# Fitting a helical minibinder to the aromatic surface of profilin-2

A shallow patch of aromatic rings is an awkward thing to grip. It offers no deep pocket to fill, so a binder has to cover the rings closely while accommodating the polar groups among them, which would otherwise bond to water. That was the problem posed by profilin-2, an actin-binding protein, at a site formed by its two terminal helices and the neighboring strand and loops.

Target sequence: MAGWQSYVDNLMCDGCCQEAAIVGYCDAKYVWAATAGGVFQSITPVEIDMIVGKDREGFFTNGLTLGAKKCSVIRDSLYVDGDCTMDIRTKSQGGEPTYNVAVGRAGRVLVFVMGKEGVHGGGLNKKAYSMAKYLRDSGF

Starting binder, 79 residues: SELSEAEAERRYRRMMRFLNSREGRRRIREYMRQGMSAEEIFAIFRREFGMENATSQKARMRLNLLLGQIEVIMRREAQ

Backbone model:
């Protein structure tokens, strides 16, 4: 029986995502589970702080990183009741494609999903929202 | 026989509360000293809290959260 990895697998199962992660943002501020070989497995506490921090403006100007991958923030509703999501896009460095990322905030964890090339942000947002709501309703 | 969903949910909450308690962490530390894996520790608590007959899809999802919490606690205690 796989604990948090089973939730990563659930996020990955429809084939739309290249990687997913469950990340603690409270006392256990580190990656709890992530797709192996992607960038989410290397998310740092400093990067988590940028995502959940009180400054909701600076990352629109300066961007942020996820596992050292540079990203732009497209939309922030992480602390909007009834939403609790954030939309992010990776930056191209060396001609690679950009990918859409969605973040969902539960009570103690963040849900991250990154789409494959060409996968739109709206569907990813819904996926992150739904899993975060489930985890929040389950005490996470 | 299989637990009702209401009873399975009550047992889930009881076990989660125990795992997050001082006593739960003490028990996990003791089992870690014995060299037990998260799965072995989970099996002990699953029996103690009467969750071995919780077999529905919803029950399996809850069991994965309980195992996941044991894994997080074990990482914390190993530091």
């Amino acid at each position: 029986m796989a604990g948090w990895q089973s939730y990563v697998d659930n996020l990955m199962c429809d084939g739309c995502c290249q990687e997913a992660a469950i990340v603690g943002y409270c006392d256990a501020k580190y990656v709890w589970a992530a797709t192996a070989g992607g960038v989410f497995q290397s998310i740092t506490p400093v990067e988590i702080d940028m995502i959940v921090g009180k400054d909701r403006e600076g990352f629109f100007t300066n961007g942020l990183t996820l596992g050292a991958k540079k990203c732009s923030v497209i939309r922030d509703s992480l602390y909007v009741d009834g939403d609790c999501t954030m939309d992010i896009r990776t930056k191209s460095q060396g001609g690679e494609p950009t990918y859409n990322v969605a973040v969902g905030r539960a009570g103690r964890v963040l849900v991250f999903v990154m789409g494959k090339e060409g996968v739109h942000g709206g569907g990813l947002n819904k996926k992150a929202y739904s899993m975060a709501k489930y985890l929040r309703d389950s005490g996470f | 026989s299989e637990l009702s969903e209401a009873e399975a949910e009550r047992r889930y909450r009881r076990m989660m509360r125990f795992l997050n308690s001082r006593e739960g962490r003490r028990r996990i530390r003791e089992y870690m000293r014995q060299g037990m894996s998260a799965e072995e520790i989970f099996a002990i608590f699953r029996r103690e809290f009467g969750m071995e007959n919780a077999t529905s899809q919803k029950a399996r999802m809850r069991l994965n959260l309980l195992l996941g919490q044991i894994e997080v606690i074990m990482r914390r205690e190993a530091q």

Every effect reported here rested on how a structure prediction model scored the interface, so structures and outcomes alike were computed, not measured.

The starting binder laid helix 4 across the target's Trp4, Tyr7, Tyr30, Trp32, Tyr134 and Phe140, while helix 1 met the target's C-terminal end. In each round, a script made one substitution in the template, meaning the best design up to that point.

## Round 1: M15F

Met15, in the binder's helix 1, had no consistent contact with the target, and M15F replaced it with phenylalanine. The variant was level with the template by the score.

The ring found no lasting partner either, although binder Leu65 picked up a contact with target Tyr134. Position 15 probably contributed little to the interface, and methionine stayed.

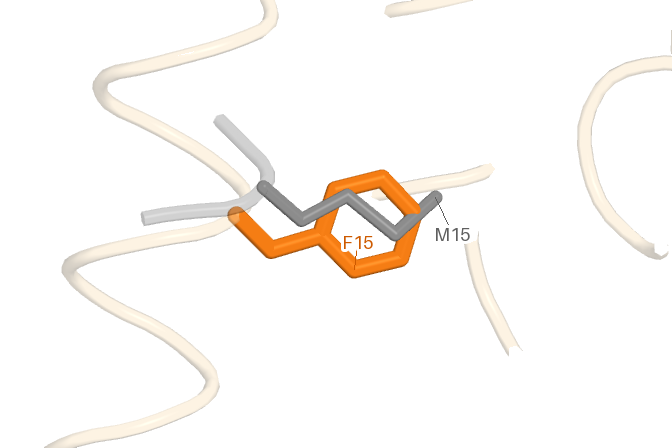
M15F, with the old side chain in gray and the new one in orange; target residues, blue in these close-ups, were too distant to be drawn here. Here and below, any dashes link polar atoms that lie close in one sampled model; the discussion ignores those that don't recur across predictions.

## Round 2: E39F

Glu39, in the binder's helix 3, only grazed the target's Met1. With phenylalanine in its place, the design was expected to be a weaker binder and was set aside.

The variant could not be placed reliably on the target. Trading a charge for a large hydrophobic ring may be unfavorable at a peripheral position, but so faint an original contact did not explain the result.

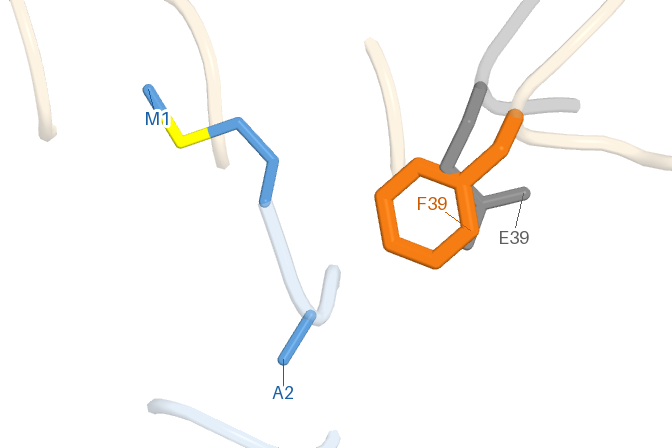
E39F beside the target's Met1 and Ala2.

## Round 3: Y12L

From helix 1, the binder's Tyr12 formed a hydrogen bond to the backbone of target Ser138. Changing it to leucine gave a design that was inferior by the score, so tyrosine remained.

No dependable binding arrangement emerged. Leucine is shorter than tyrosine and has no hydroxyl, so the substitution plausibly removed a tether between helix 1 and the target.

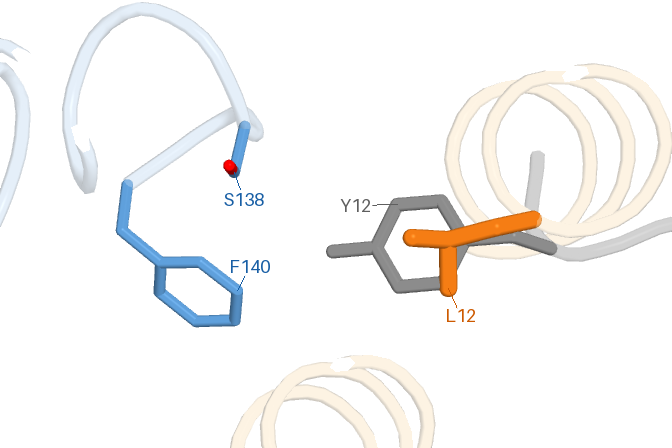
Y12L with the target's Ser138 and Phe140.

## Round 4: L65E

Leu65, in the binder's helix 4, nestled against the target's Trp4, Tyr7 and Phe140. L65E put a carboxylate there. This variant was expected to bind more weakly, and the template was unchanged.

The prediction left the binder's placement uncertain. A likely reason was that glutamate would have to shed its water to sit among those rings, which offer no positive charge in return.

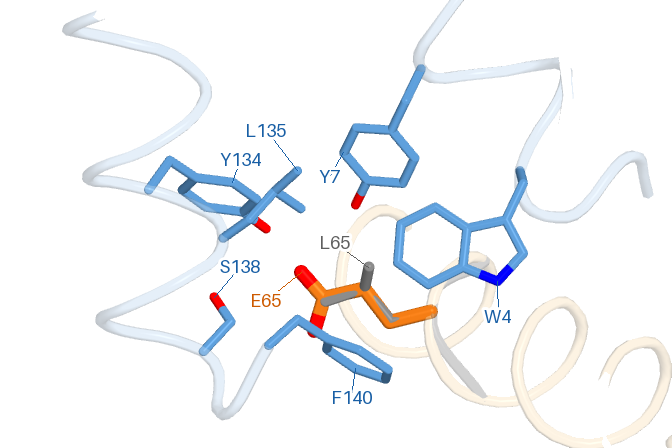
L65E, laid onto the earlier design's pose, among the target's Trp4, Tyr7, Tyr134, Leu135, Ser138 and Phe140.

## Round 5: M16L

The binder's Met16, in helix 1, rested against target Phe140 and was changed to leucine. By the score, the result was far superior, and it became the template.

Leu16 kept the Phe140 contact and also touched target Gly139, while binder Arg13 gained a hydrogen bond to the backbone of target Asp137. Being more compact and less flexible than methionine, leucine may have let helix 1 settle more snugly against the target's tail.

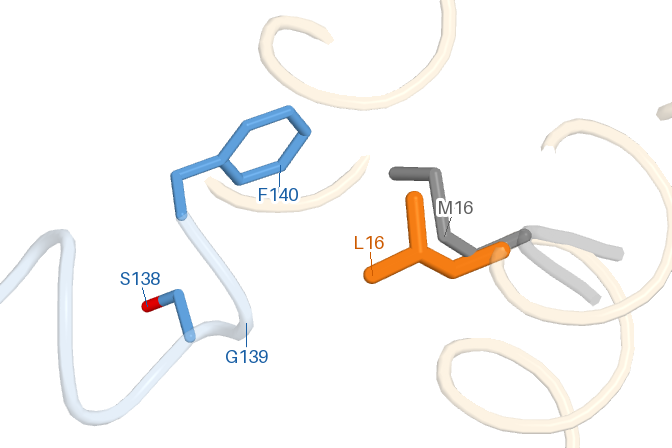
M16L next to the target's Ser138, Gly139 and Phe140.

## Round 6: N20S

One turn along helix 1, binder Asn20 made only glancing contact with the target's Arg108. Serine in this position was inferior by the score and was not kept.

Ser20 likewise just brushed Arg108, and binder Met61 lost its packing against target Tyr134. A shorter neutral side chain may have been even less able to engage the arginine, though the local contacts showed no clear difference.

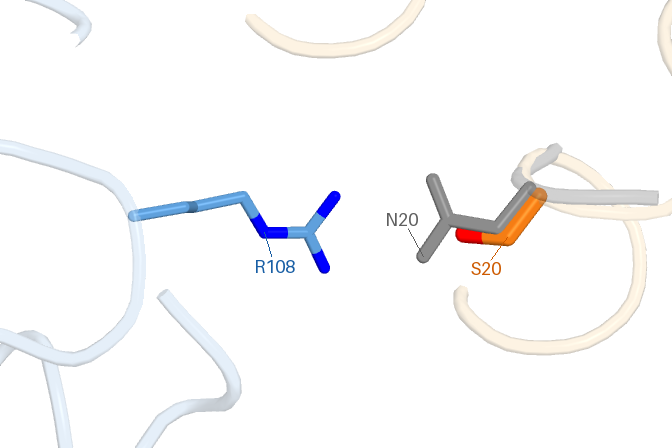
N20S near the target's Arg108.

## Round 7: M61N

Met61, in the binder's helix 4, lay against the target's Tyr7 and Tyr134, and its backbone formed a hydrogen bond with Tyr7. Substituting asparagine was expected to give a weaker binder, so Met61 stayed.

Asn61 scarcely reached either ring, and the hydrogen bond disappeared. Elsewhere, binder Tyr12 gained packing against target Ser138, while binder Leu67 lost contact with target Gly3. A short polar amide probably could not cover the tyrosines as methionine had.

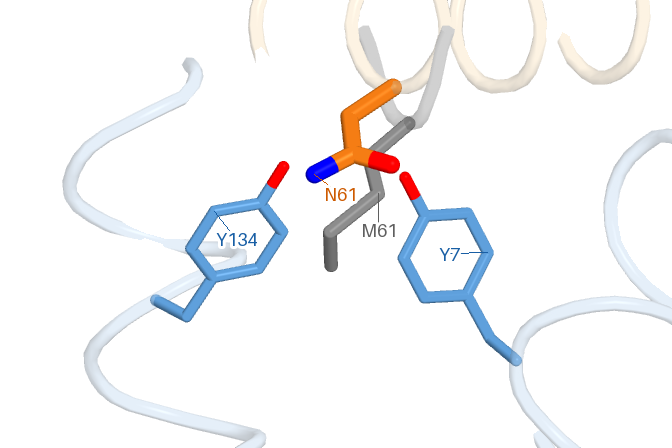
M61N with the target's Tyr7 and Tyr134.

## Round 8: R60Q

The neighboring binder residue in helix 4, Arg60, had no persistent partner on the target. R60Q exchanged it for neutral glutamine. The variant was superior by the score and was carried forward.

Gln60 had no regular partner either, but binder Glu71 gained a hydrogen bond to the backbone of target Gly3. Removing a charge from an arginine-rich binder may have subtly adjusted the helix, although no direct contact accounted for the gain.

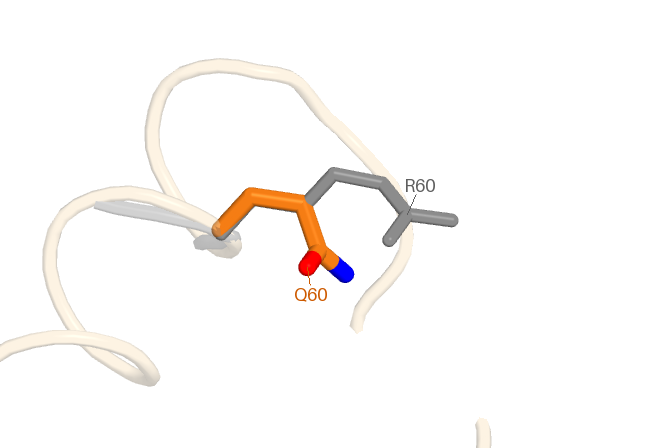
R60Q, with no target residue near enough to be drawn.

## Round 9: N20E

Binder Asn20, at the fringe of target Arg108, was next replaced with glutamate. The design was expected to be a stronger binder and took over as the template.

Glu20 formed a salt bridge with Arg108, while the bond from binder Glu71 to target Gly3 was lost. Glutamate's extra reach and negative charge, which both asparagine and serine lack, probably turned a marginal contact into a useful one.

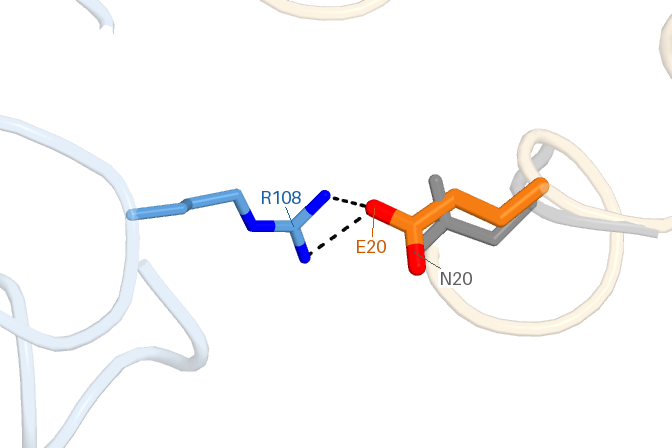
N20E and the target's Arg108.

## Round 10: E20Y

E20Y swapped the binder's Glu20, the salt-bridge partner of target Arg108, for tyrosine. By the score this was inferior, and glutamate was retained.

Tyr20 lay against Arg108 and formed hydrogen bonds to it and to the backbone of target Gly139. Binder Leu16 also gained contact with Gly139, while binder Leu67 lost touch with target Ala2. The added contacts apparently did not make up for the missing charge pair.

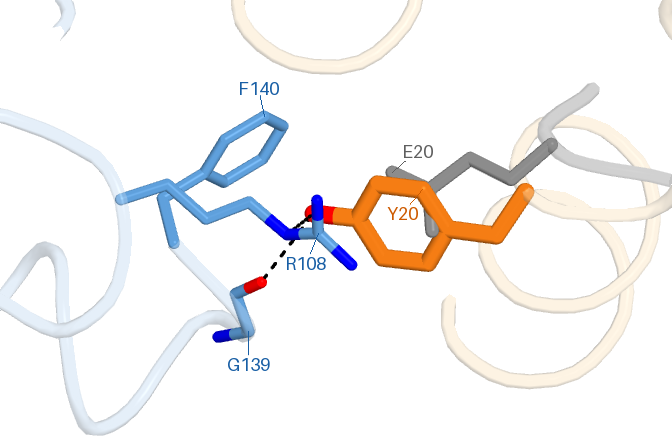
E20Y with the target's Arg108, Gly139 and Phe140.

## Round 11: M61I

In this template, binder Met61 leaned on target Tyr134 and bonded through its backbone to target Tyr7. With isoleucine there, the design was expected to be a far weaker binder and was dropped.

The model could not settle on a trustworthy complex. Since isoleucine is also nonpolar, hydrophobicity alone seemed insufficient. The position probably suited a long, flexible side chain without a branch next to the backbone.

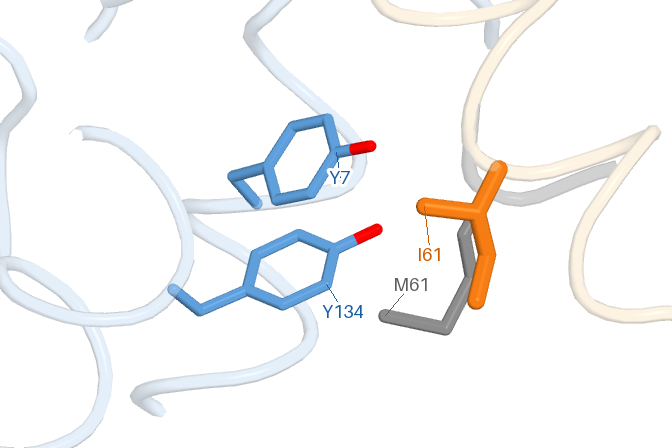
M61I beside the target's Tyr7 and Tyr134.

## Round 12: L67T

Leu67, in the binder's helix 4, touched the target's Ala2 and Gly3. Threonine here left the score about the same, and the template kept leucine.

Thr67 held on to Gly3 only, and binder Met61 lost its contact with target Tyr134. Tolerance of a smaller, more polar residue suggested that packing against the target's N-terminal tip mattered relatively little.

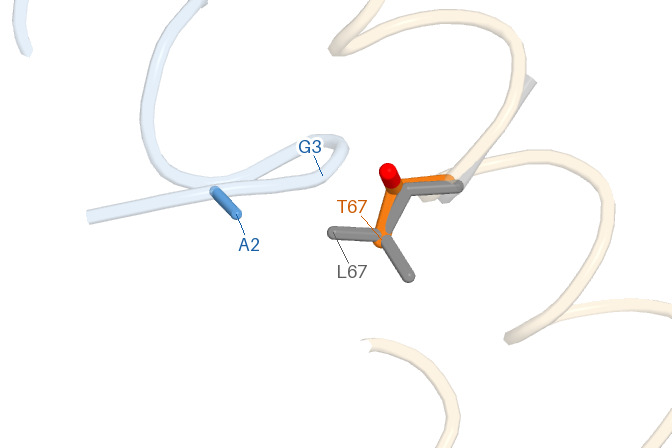
L67T next to the target's Ala2 and Gly3.

## Round 13: L65M

Binder Leu65, now in contact with the target's Trp4, Tyr7, Leu135 and Phe140, was changed to methionine. The variant proved inferior by the score and was not adopted.

Met65 kept the aromatic partners and reached target Tyr134 and Ser138, but lost Leu135. Binder Arg13 also gained contact with target Ser138, and binder Asn64 met target Gly3, bonding to its backbone. Even so, leucine's compact nonpolar shape probably fitted this hollow better than a more flexible chain did.

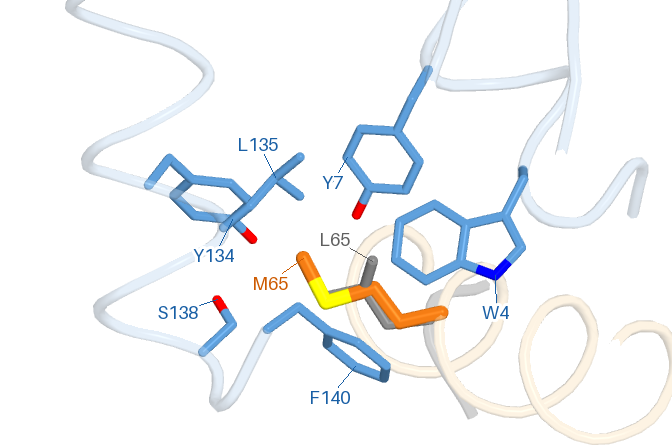
L65M among the target's Trp4, Tyr7, Tyr134, Leu135, Ser138 and Phe140.

## Round 14: M61N

M61N came up again, now on the template carrying Gln60 and Glu20, where binder Met61 touched target Tyr134 and bonded through its backbone to target Tyr7. This time the design was far inferior by the score, and methionine again remained.

Asn61 preserved the backbone bond but not the packing. Binder Arg62 lost its hydrogen bond and packing with target Ser138, and binder Leu67 lost target Ala2. New contacts ran from binder Arg13 to target Ser138 and from binder Leu63 to target Met1. Because the backbone bond survived, the result pointed toward the methionine side chain as the important feature.

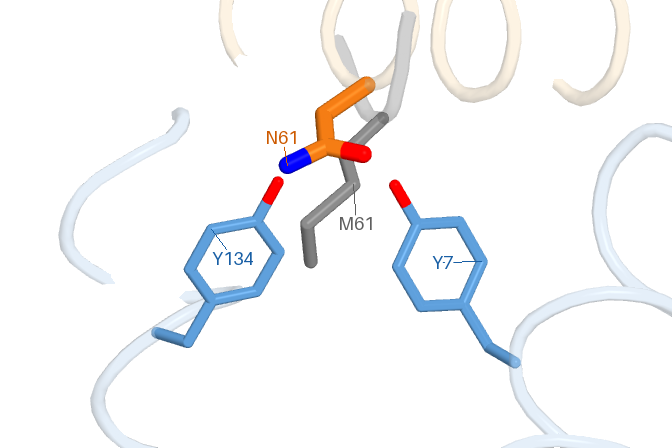
M61N alongside the target's Tyr7 and Tyr134.

## Round 15: R76E

Near the end of helix 4, binder Arg76 skimmed the target's Asp27, Ala28 and Tyr30. R76E reversed its charge. A stronger binder was expected from this substitution, and the variant became the template.

Glu76 settled against Ala28 and Tyr30 and formed a hydrogen bond with the latter. A carboxylate is a good acceptor for a tyrosine hydroxyl, which plausibly outweighed any cost of lying near the acidic Asp27.

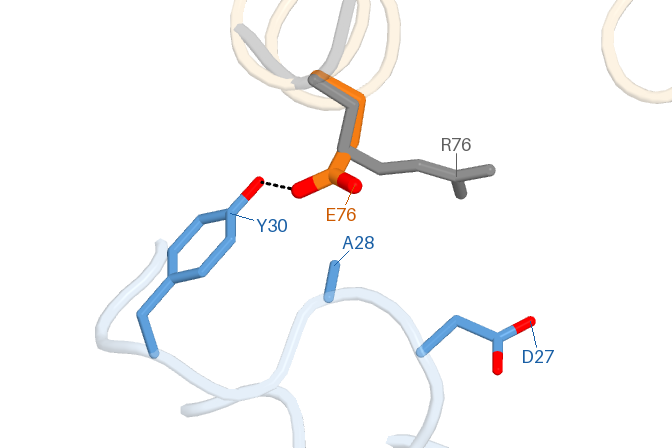
R76E with the target's Asp27, Ala28 and Tyr30.

## Round 16: N64P

Asn64, within the binder's helix 4, formed a hydrogen bond to target Ser6. Its replacement by proline was inferior by the score, so asparagine stayed.

Pro64 touched the target's Met1, Gly3, Ser6 and Tyr7 but made no hydrogen bond. Binder Glu71 regained its bond to the Gly3 backbone, yet binder Met61 lost its packing with target Tyr7 and Tyr134, and binder Leu65 lost target Leu135. Proline lacks the backbone NH that a helix relies on, and it may have distorted this stretch.

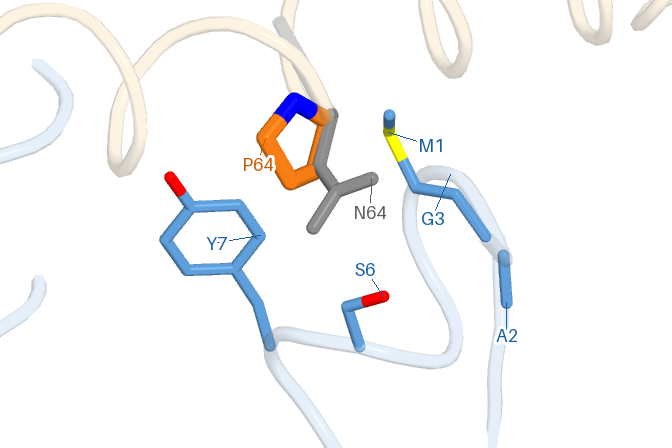
N64P amid the target's Met1, Ala2, Gly3, Ser6 and Tyr7.

## The best design

The best design was the template from round 15, which combined M16L, N20E, R60Q and R76E. It was far superior to the start by the score, and its interface was predicted with confidence.

Final sequence: SELSEAEAERRYRRMLRFLESREGRRRIREYMRQGMSAEEIFAIFRREFGMENATSQKAQMRLNLLLGQIEVIMREEAQ

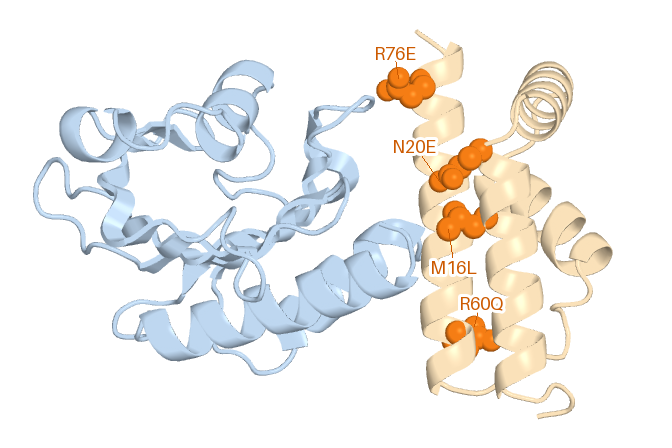
The whole final complex, with the target in pale blue, the binder in pale orange and the side chains that differ from the start as orange spheres.

## What profilin-2 wants from a binder

The predictions favored a closely fitted nonpolar center on helix 4: leucine at binder position 65, among the target's Trp4, Tyr7, Leu135 and Phe140, and methionine at 61, against target Tyr7 and Tyr134. On helix 1, they favored leucine at 16, against target Phe140. Shape seemed to matter as much as hydrophobicity, since methionine ranked below leucine at 16 and 65 but far above isoleucine at 61.

Around that center, they favored polar binder residues matched to specific target groups: Tyr12 to the Ser138 backbone, Glu20 to Arg108, Asn64 to Ser6, and Glu76 to Tyr30. Glutamine was preferred over arginine at 60 for unclear reasons, while positions 15 and 67 tolerated the substitutions tried. Binder Gly68, Gln69, Val72 and Arg75 also met the target's aromatic residues but were never varied.

The predictions disfavored a charged residue at 65, a short polar or beta-branched one at 61, proline at 64, leucine at 12, phenylalanine at 39, and giving up the salt bridge at 20. Extra contacts alone were a poor guide, as tyrosine at 20, methionine at 65 and proline at 64 each touched more of the target and still ranked lower.